Q: The target is the anaerobic ribonucleoside-triphosphate reductase-activating protein from Clostridiaceae.

Target sequence: MHYTKIIECDTNNGDGFRVSLFVSGCNKIPKCKNCHNKTLWNFNYGQQYTQQTEDMIIKLLSKEYISGLSIIGGEPTDNLKENWLHQLVKRVRKELPNKTIYCWTGYKFENLIFNETKLKFIEQLDMLRDGEYIEELKDLSQYLGGSFNQRIIDVQKSLKQGKVVLYDC

Starting minibinder: NREVANLRDILNQIVRHHKQELREAGGDRRARRRIRRAFRREVKKALREVKRKYPKIDLKDMEEVRKAAFAEFQQ

Predicted complex (target, then binder):
């Protein structure tokens, strides 16, 4: 797995101060027309994710003032062939249970949960921002911005209730 | 004082991040202007979040840390 950057104290990708991991690669077809960074379609772009990368992320997340982890970039749910993201989120749940885990995806929650491997990753999340960004539906008034078609999903409530439950802003 | 030390650590990370973006932007005036504006916004957001998290933090100490962050960013 490769990543382009890790923001150690991010105020722009979720609640509070977050550690933001920007993974590389996307298999989505068709590709998003208004993708903000098309270089993130390449799975080999950026730096190689290693055990030292994970150990650094955990150390950053351990800071009292950090609220949690945000997993972003190309398409995080297309980076699940290797065990790195599964290992990271399970470690956060085990060692840092009071930290939240957010993820951005261009896919829809309803489609992701039918894939067993993707569901196991999704089950570890607090919030999922799903849906393709669509410039014609841009809505600067919503929490986290983006386009009107995108949702902010309370993952744990949605899994418990067996239906999509939106995050109450 | 732990709350002020945390604020200093937060702002130091924000400074380092935006200084790195300035180095990568090189001579691109549009990018540099955007990065400086983003830095000011992110410092302002960080101060609001720190005040929300630590409501009894000394405001004079907050202002000293803020000024130091802007001075470091401009180097």
């Amino acid at each position: 797995m490769h990543y382009t950057k890790i923001i150690e104290c991010d105020t722009n990708n979720g609640d509070g101060f977050r550690v933001s991991l920007f993974v590389s690669g996307c298999n989505k077809i068709p590709k998003c027309k208004n993708c903000h960074n098309k270089t993130l379609w390449n799975f080999n772009y950026g730096q190689q994710y290693t055990q030292q990368t994970e150990d650094m992320i955990i150390k950053l997340l351990s800071k009292e003032y950090i609220s949690g982890l945000s997993i972003i970039g190309g398409e995080p749910t297309d980076n699940l062939k290797e065990n790195w993201l599964h290992q990271l989120v399970k470690r956060v749940r085990k060692e840092l249970p009071n930290k939240t885990i957010y993820c951005w995806t261009g896919y829809k929650f309803e489609n992701l949960i039918f894939n067993e491997t993707k569901l196991k990753f999704i089950e570890q999340l607090d919030m999922l921002r799903d849906g393709e960004y669509i410039e014609e539906l841009k809505d600067l008034s919503q929490y986290l911005g983006g386009s009107f078609n995108q949702r902010i999903i309370d993952v744990q409530k949605s899994l418990k209730q067996g239906k999509v439950v939106l995050y109450d802003c | 004082n732990r709350e002020v030390a945390n604020l200093r650590d937060i702002l130091n990370q924000i400074v380092r991040h935006h200084k790195q973006e300035l180095r990568e932007a090189g001579g691109d005036r549009r990018a540099r202007r955007r990065i400086r504006r983003a830095f000011r916004r992110e410092v302002k957001k960080a101060l609001r979040e720190v005040k929300r998290k630590y409501p009894k933090i000394d405001l004079k100490d907050m202002e000293e840390v803020r000024k130091a962050a802007f001075a470091e960013f401009q180097q």

A: Every structure and binding outcome here is predicted, not measured.

Q: Would mutating the binder's glutamate 49 to methionine change how it binds?

A: Yes, it is predicted to bind more strongly, and this becomes the working design. On helix 2, Glu49 lies against the target's Gly16 and Phe17. Met49 keeps both and also reaches Thr11, although the binder's Lys53 slips off target Tyr65. An uncharged, greasy side chain probably suits the Phe17 ring better than a carboxylate does.

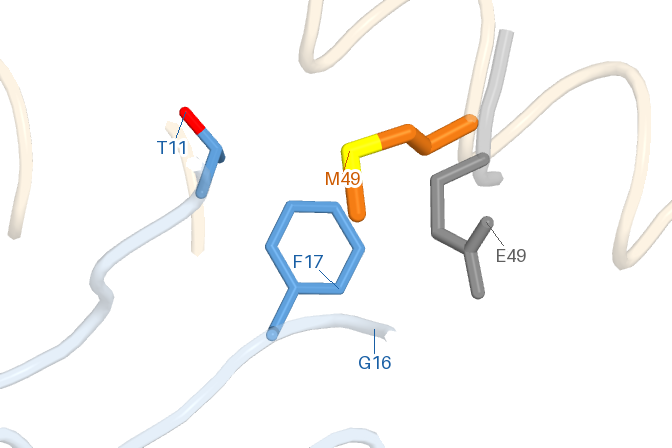
Glutamate 49 to methionine, with the old side chain gray, the new one orange, and target Thr11, Gly16 and Phe17 blue. Only one of the repeated predictions is pictured each time, with dashes for its possible hydrogen bonds; a bond that most other predictions lack is treated as absent in the text.

Q: Quick check on glutamine 13 to methionine with lysine 45 to glutamate: gain, loss or wash?

A: A large predicted loss. In the working design, Gln13 on helix 1 touches target Cys9 and hydrogen-bonds to Tyr65, while Lys45 on helix 2 hydrogen-bonds to target Asn12 and the Thr11 backbone. The variant cannot be placed reliably on the target. Glutamate cannot donate lysine's hydrogen bonds, which may matter, but neither mutation is tested alone.

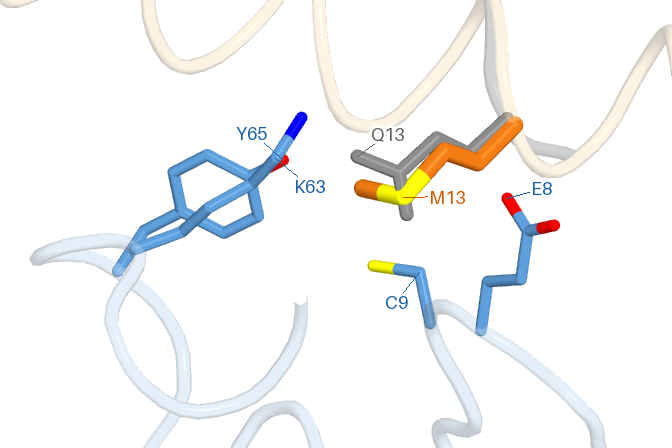
Glutamine 13 to methionine, overlaid on the earlier design's pose, with target Glu8, Cys9, Lys63 and Tyr65.

Q: Is arginine 2 to glutamine with alanine 46 to isoleucine affinity-enhancing, affinity-reducing or neutral?

A: Affinity-reducing, as modelled. Arg2, at the start of helix 1, forms a salt bridge with target Glu64, whereas Gln2 finds no lasting partner. Ile46 on helix 2 meets target Phe17, as alanine does. The binder's Gln13, Arg16 and His17 also lose their respective contacts with Cys9, Glu8 and Ile7. The missing charge, the added bulk or both could be responsible.

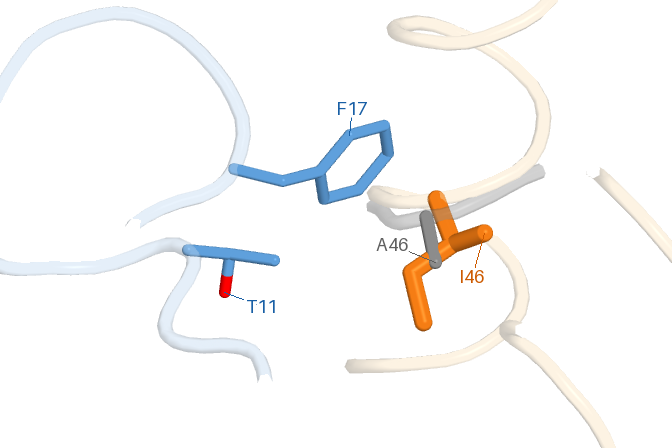
Alanine 46 to isoleucine, beside target Thr11 and Phe17.

Q: Should I worry that glutamate 42 to threonine with lysine 53 to methionine might wreck binding?

A: No, predicted binding improves greatly, and both helix 2 mutations are kept. Thr42 gives up glutamate's hydrogen bonds to target Thr11 and Asn12 and only brushes Thr11. Where Lys53 grazes target Glu64, Met53 settles against Phe17 and Tyr65. The binder's Arg2 and Asn6 also gain packing against Glu64. Covering the aromatic rings is a plausible benefit, though the credit belongs to the pair.

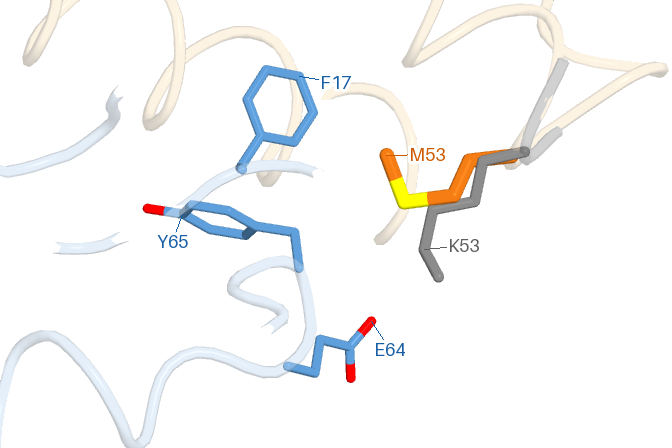
Lysine 53 to methionine, with target Phe17, Glu64 and Tyr65.

Q: How does asparagine 6 to methionine with arginine 16 to tyrosine stack up against the working design?

A: Behind it in predicted binding. On helix 1, Asn6 hydrogen-bonds to target Glu64 and rests against it and Tyr65; Met6 keeps only Tyr65. Tyr16 touches target Glu8 but cannot replace arginine's salt bridge. Elsewhere, the binder's Arg2 loses its packing with Glu64, Gln13 its bond to Tyr65, and Met53 its contact with Phe17. The target's acidic side chains seem to prefer their earlier partners.

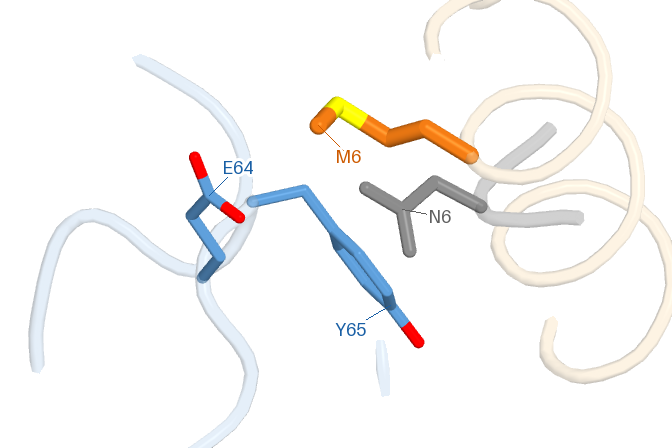
Asparagine 6 to methionine, near target Glu64 and Tyr65.

Q: Would histidine 17 to glutamine make the binder bind any differently?

A: No, the prediction is essentially unchanged, so His17 stays. Either side chain leans from helix 1 onto target Ile7, suggesting that this contact does not need a ring.

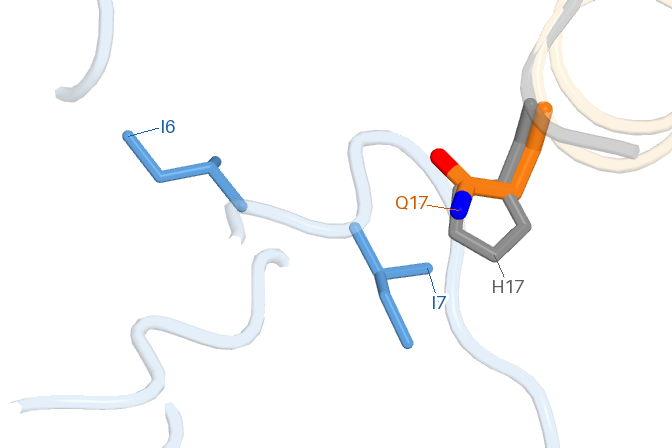
Histidine 17 to glutamine, next to target Ile6 and Ile7.

Q: Histidine 17 to phenylalanine with methionine 53 to phenylalanine: gain, loss or wash?

A: A large computed loss. The binder's new Phe17 still meets target Ile7. Phe53 keeps methionine's contact with target Phe17 but not with Tyr65, and the binder's Asn6 loses its packing against Glu64. A rigid ring may fit beside the target's aromatics less well than flexible methionine, though the mutation at 17 could contribute.

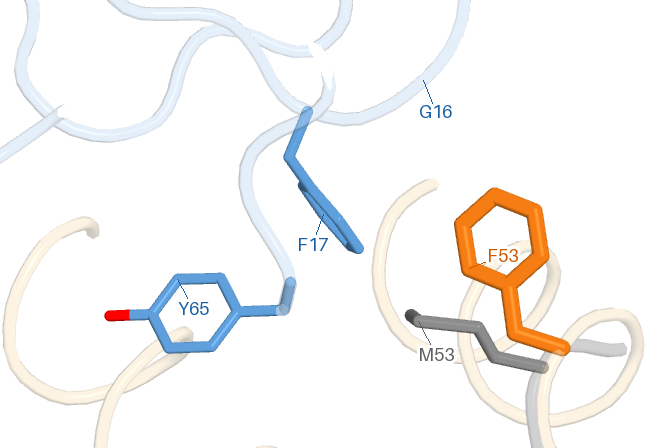
Methionine 53 to phenylalanine, with target Gly16, Phe17 and Tyr65.

Q: How would you classify the effect of isoleucine 10 to methionine on affinity?

A: Strongly affinity-reducing in the prediction. Ile10 on helix 1 sits against target Cys9, Phe17 and Tyr65. So does Met10, so those contacts don't explain the drop. The binder's Arg2 and Asn6 do lose their packing against Glu64, hinting that isoleucine's compact, branched shape seats the helix better.

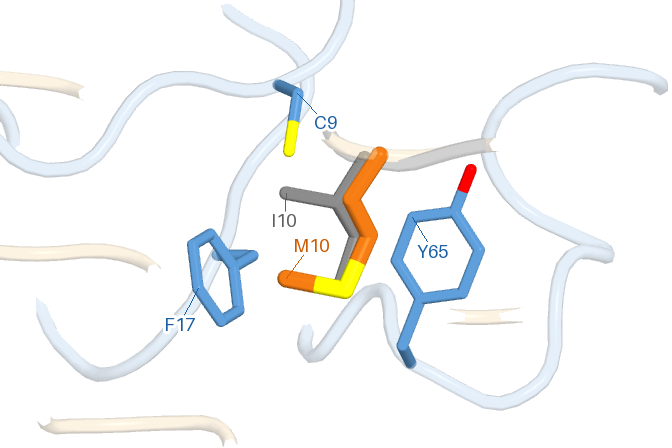
Isoleucine 10 to methionine, among target Cys9, Phe17 and Tyr65.

Q: I'm worried aspartate 9 to phenylalanine might wreck binding. Should I be?

A: Yes, binding is predicted to worsen sharply. Asp9 on helix 1 forms a salt bridge with target Lys63 and both touches and hydrogen-bonds to Tyr65. Phe9 keeps only the packing, and the binder's Gln13 loses its own bond to Tyr65. A bulky nonpolar ring may be a poor match for this polar spot.

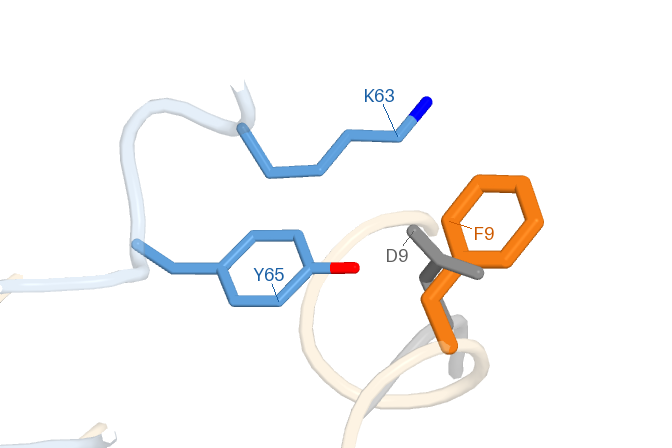
Aspartate 9 to phenylalanine, beside target Lys63 and Tyr65.

Q: How does aspartate 9 to asparagine with glutamine 13 to alanine compare with the working design?

A: Ahead of it in modelled binding, so both mutations carry forward. Asn9 rests on target Tyr65 without aspartate's hydrogen bond or its bridge to Lys63. Ala13 touches target Glu8 in place of Cys9 and Tyr65. The contacts don't explain the gain, but they suggest those polar bonds are dispensable, and that phenylalanine's trouble in the previous step has more to do with its bulk or greasiness.

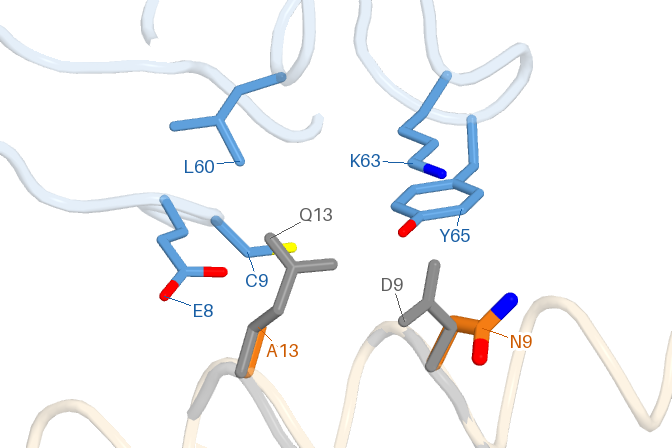
Glutamine 13 to alanine and aspartate 9 to asparagine, with target Glu8, Cys9, Leu60, Lys63 and Tyr65.

Q: Would lysine 45 to leucine with methionine 53 to isoleucine alter binding?

A: Yes, it is expected to be far weaker. No dependable bound arrangement emerges, so the new contacts are unknown. Leucine cannot make Lys45's hydrogen bonds to target Thr11 and Asn12, and isoleucine may not reach target Phe17 as Met53 does. Either could account for the result.

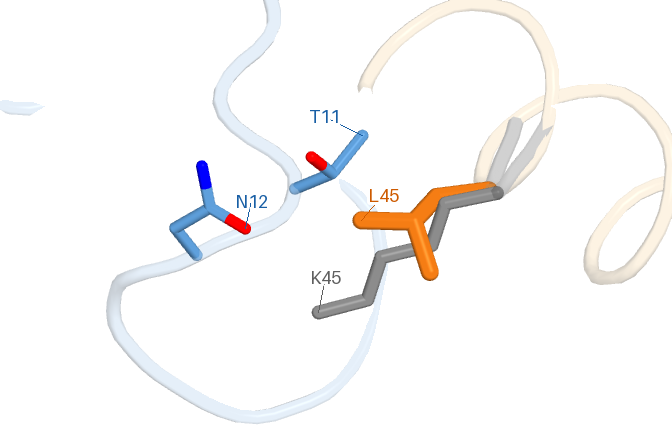
Lysine 45 to leucine, superimposed on the earlier design's pose, with target Thr11 and Asn12.

Q: Quick check on histidine 17 to tyrosine: gain, loss or wash?

A: A predicted wash, and the working design keeps His17. Tyr17 holds the contact with target Ile7 and adds a hydrogen bond to Lys5. Such a bond may earn little because it replaces bonds to water.

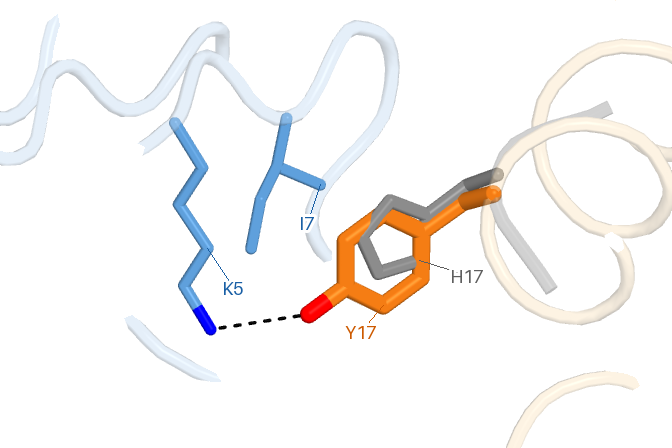
Histidine 17 to tyrosine, by target Lys5 and Ile7.

Q: Is lysine 45 to asparagine with valine 50 to histidine enhancing, reducing or neutral for affinity?

A: It greatly reduces computed affinity. Asn45 only skims target Thr11 and Asn12, where lysine makes hydrogen bonds. Further along helix 2, Val50 sits against target Phe17, which His50 hardly meets. Asparagine may be too short and histidine too polar or awkwardly shaped, but this step cannot separate them.

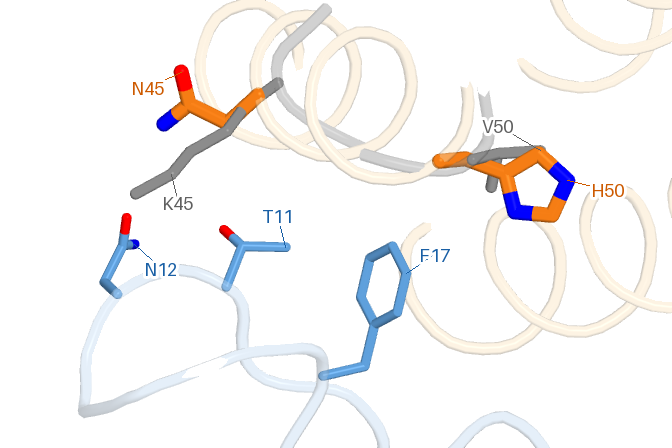
Lysine 45 to asparagine and valine 50 to histidine, with target Thr11, Asn12 and Phe17.

Q: Should I worry about arginine 2 to aspartate with asparagine 6 to phenylalanine?

A: Yes, predicted binding falls steeply. Arg2's salt bridge to target Glu64 disappears, and Asp2 makes no stable contact. Phe6 touches target Tyr65 but lacks Asn6's hydrogen bond and packing with Glu64. Taking both partners from that glutamate, while adding a negative charge nearby, is the likely cost.

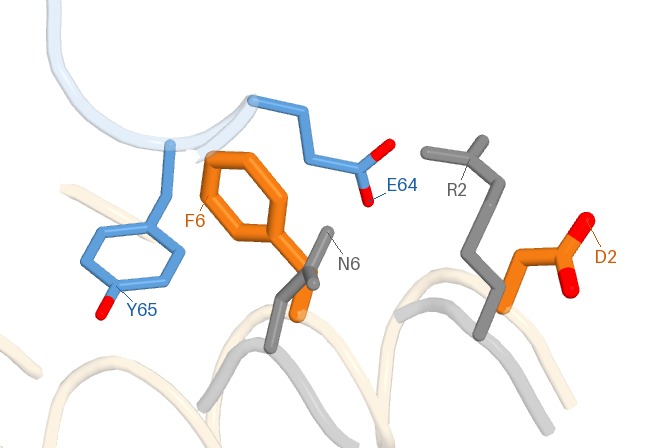
Asparagine 6 to phenylalanine and arginine 2 to aspartate, near target Glu64 and Tyr65.

Q: How does asparagine 6 to methionine with arginine 36 to lysine stack up?

A: Far behind the working design in the prediction. Met6 still lies against target Glu64 and Tyr65 but lacks asparagine's hydrogen bond to Glu64. Position 36 on helix 2 has no persistent target contact with either side chain. That points toward the lost bond, though an indirect effect of Lys36 remains possible.

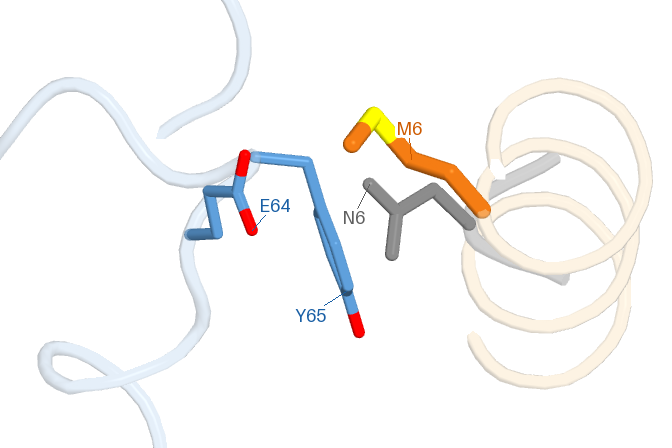
Asparagine 6 to methionine, with target Glu64 and Tyr65.

Q: Which design is best overall?

A: The one combining aspartate 9 to asparagine, glutamine 13 to alanine, glutamate 42 to threonine, glutamate 49 to methionine and lysine 53 to methionine. It is predicted to bind far better than the start, with a confidently modelled interface.

Final sequence: NREVANLRNILNAIVRHHKQELREAGGDRRARRRIRRAFRRTVKKALRMVKRMYPKIDLKDMEEVRKAAFAEFQQ

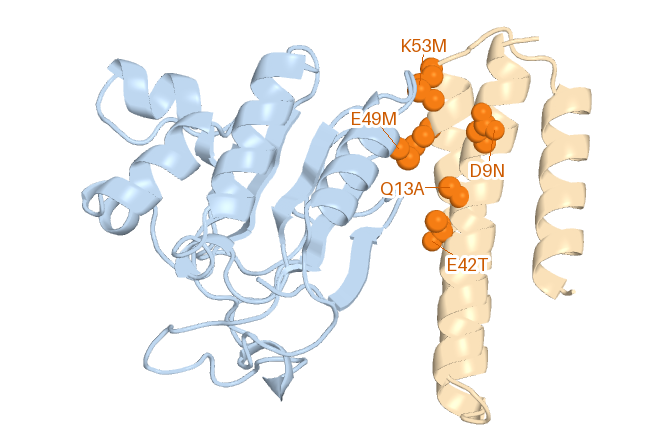
The whole final complex, with the target pale blue, the binder pale orange, and side chains that differ from the start as orange spheres.

Q: What does this target want from a binder?

A: The predictions favor nonpolar cover for target Phe17, supplied by the binder's Ile10, Ala46, Met49, Val50 and Met53, with Ile10 also meeting Cys9 and Tyr65. Single mutations support isoleucine over methionine at 10 and methionine over glutamate at 49.

Around that core they favor polar partners: Arg2 and Asn6 for target Glu64, Arg16 for target Glu8, and Lys45 for target Thr11 and Asn12, though this evidence comes from paired mutations. The small Asn9 and Ala13 do well together, and binder position 17 accepts histidine, glutamine or tyrosine against Ile7.

They argue against phenylalanine at 9, and against combinations that strip away those polar partners, enlarge Ala46, put histidine at 50, or swap Met53 for a ring or a branched side chain.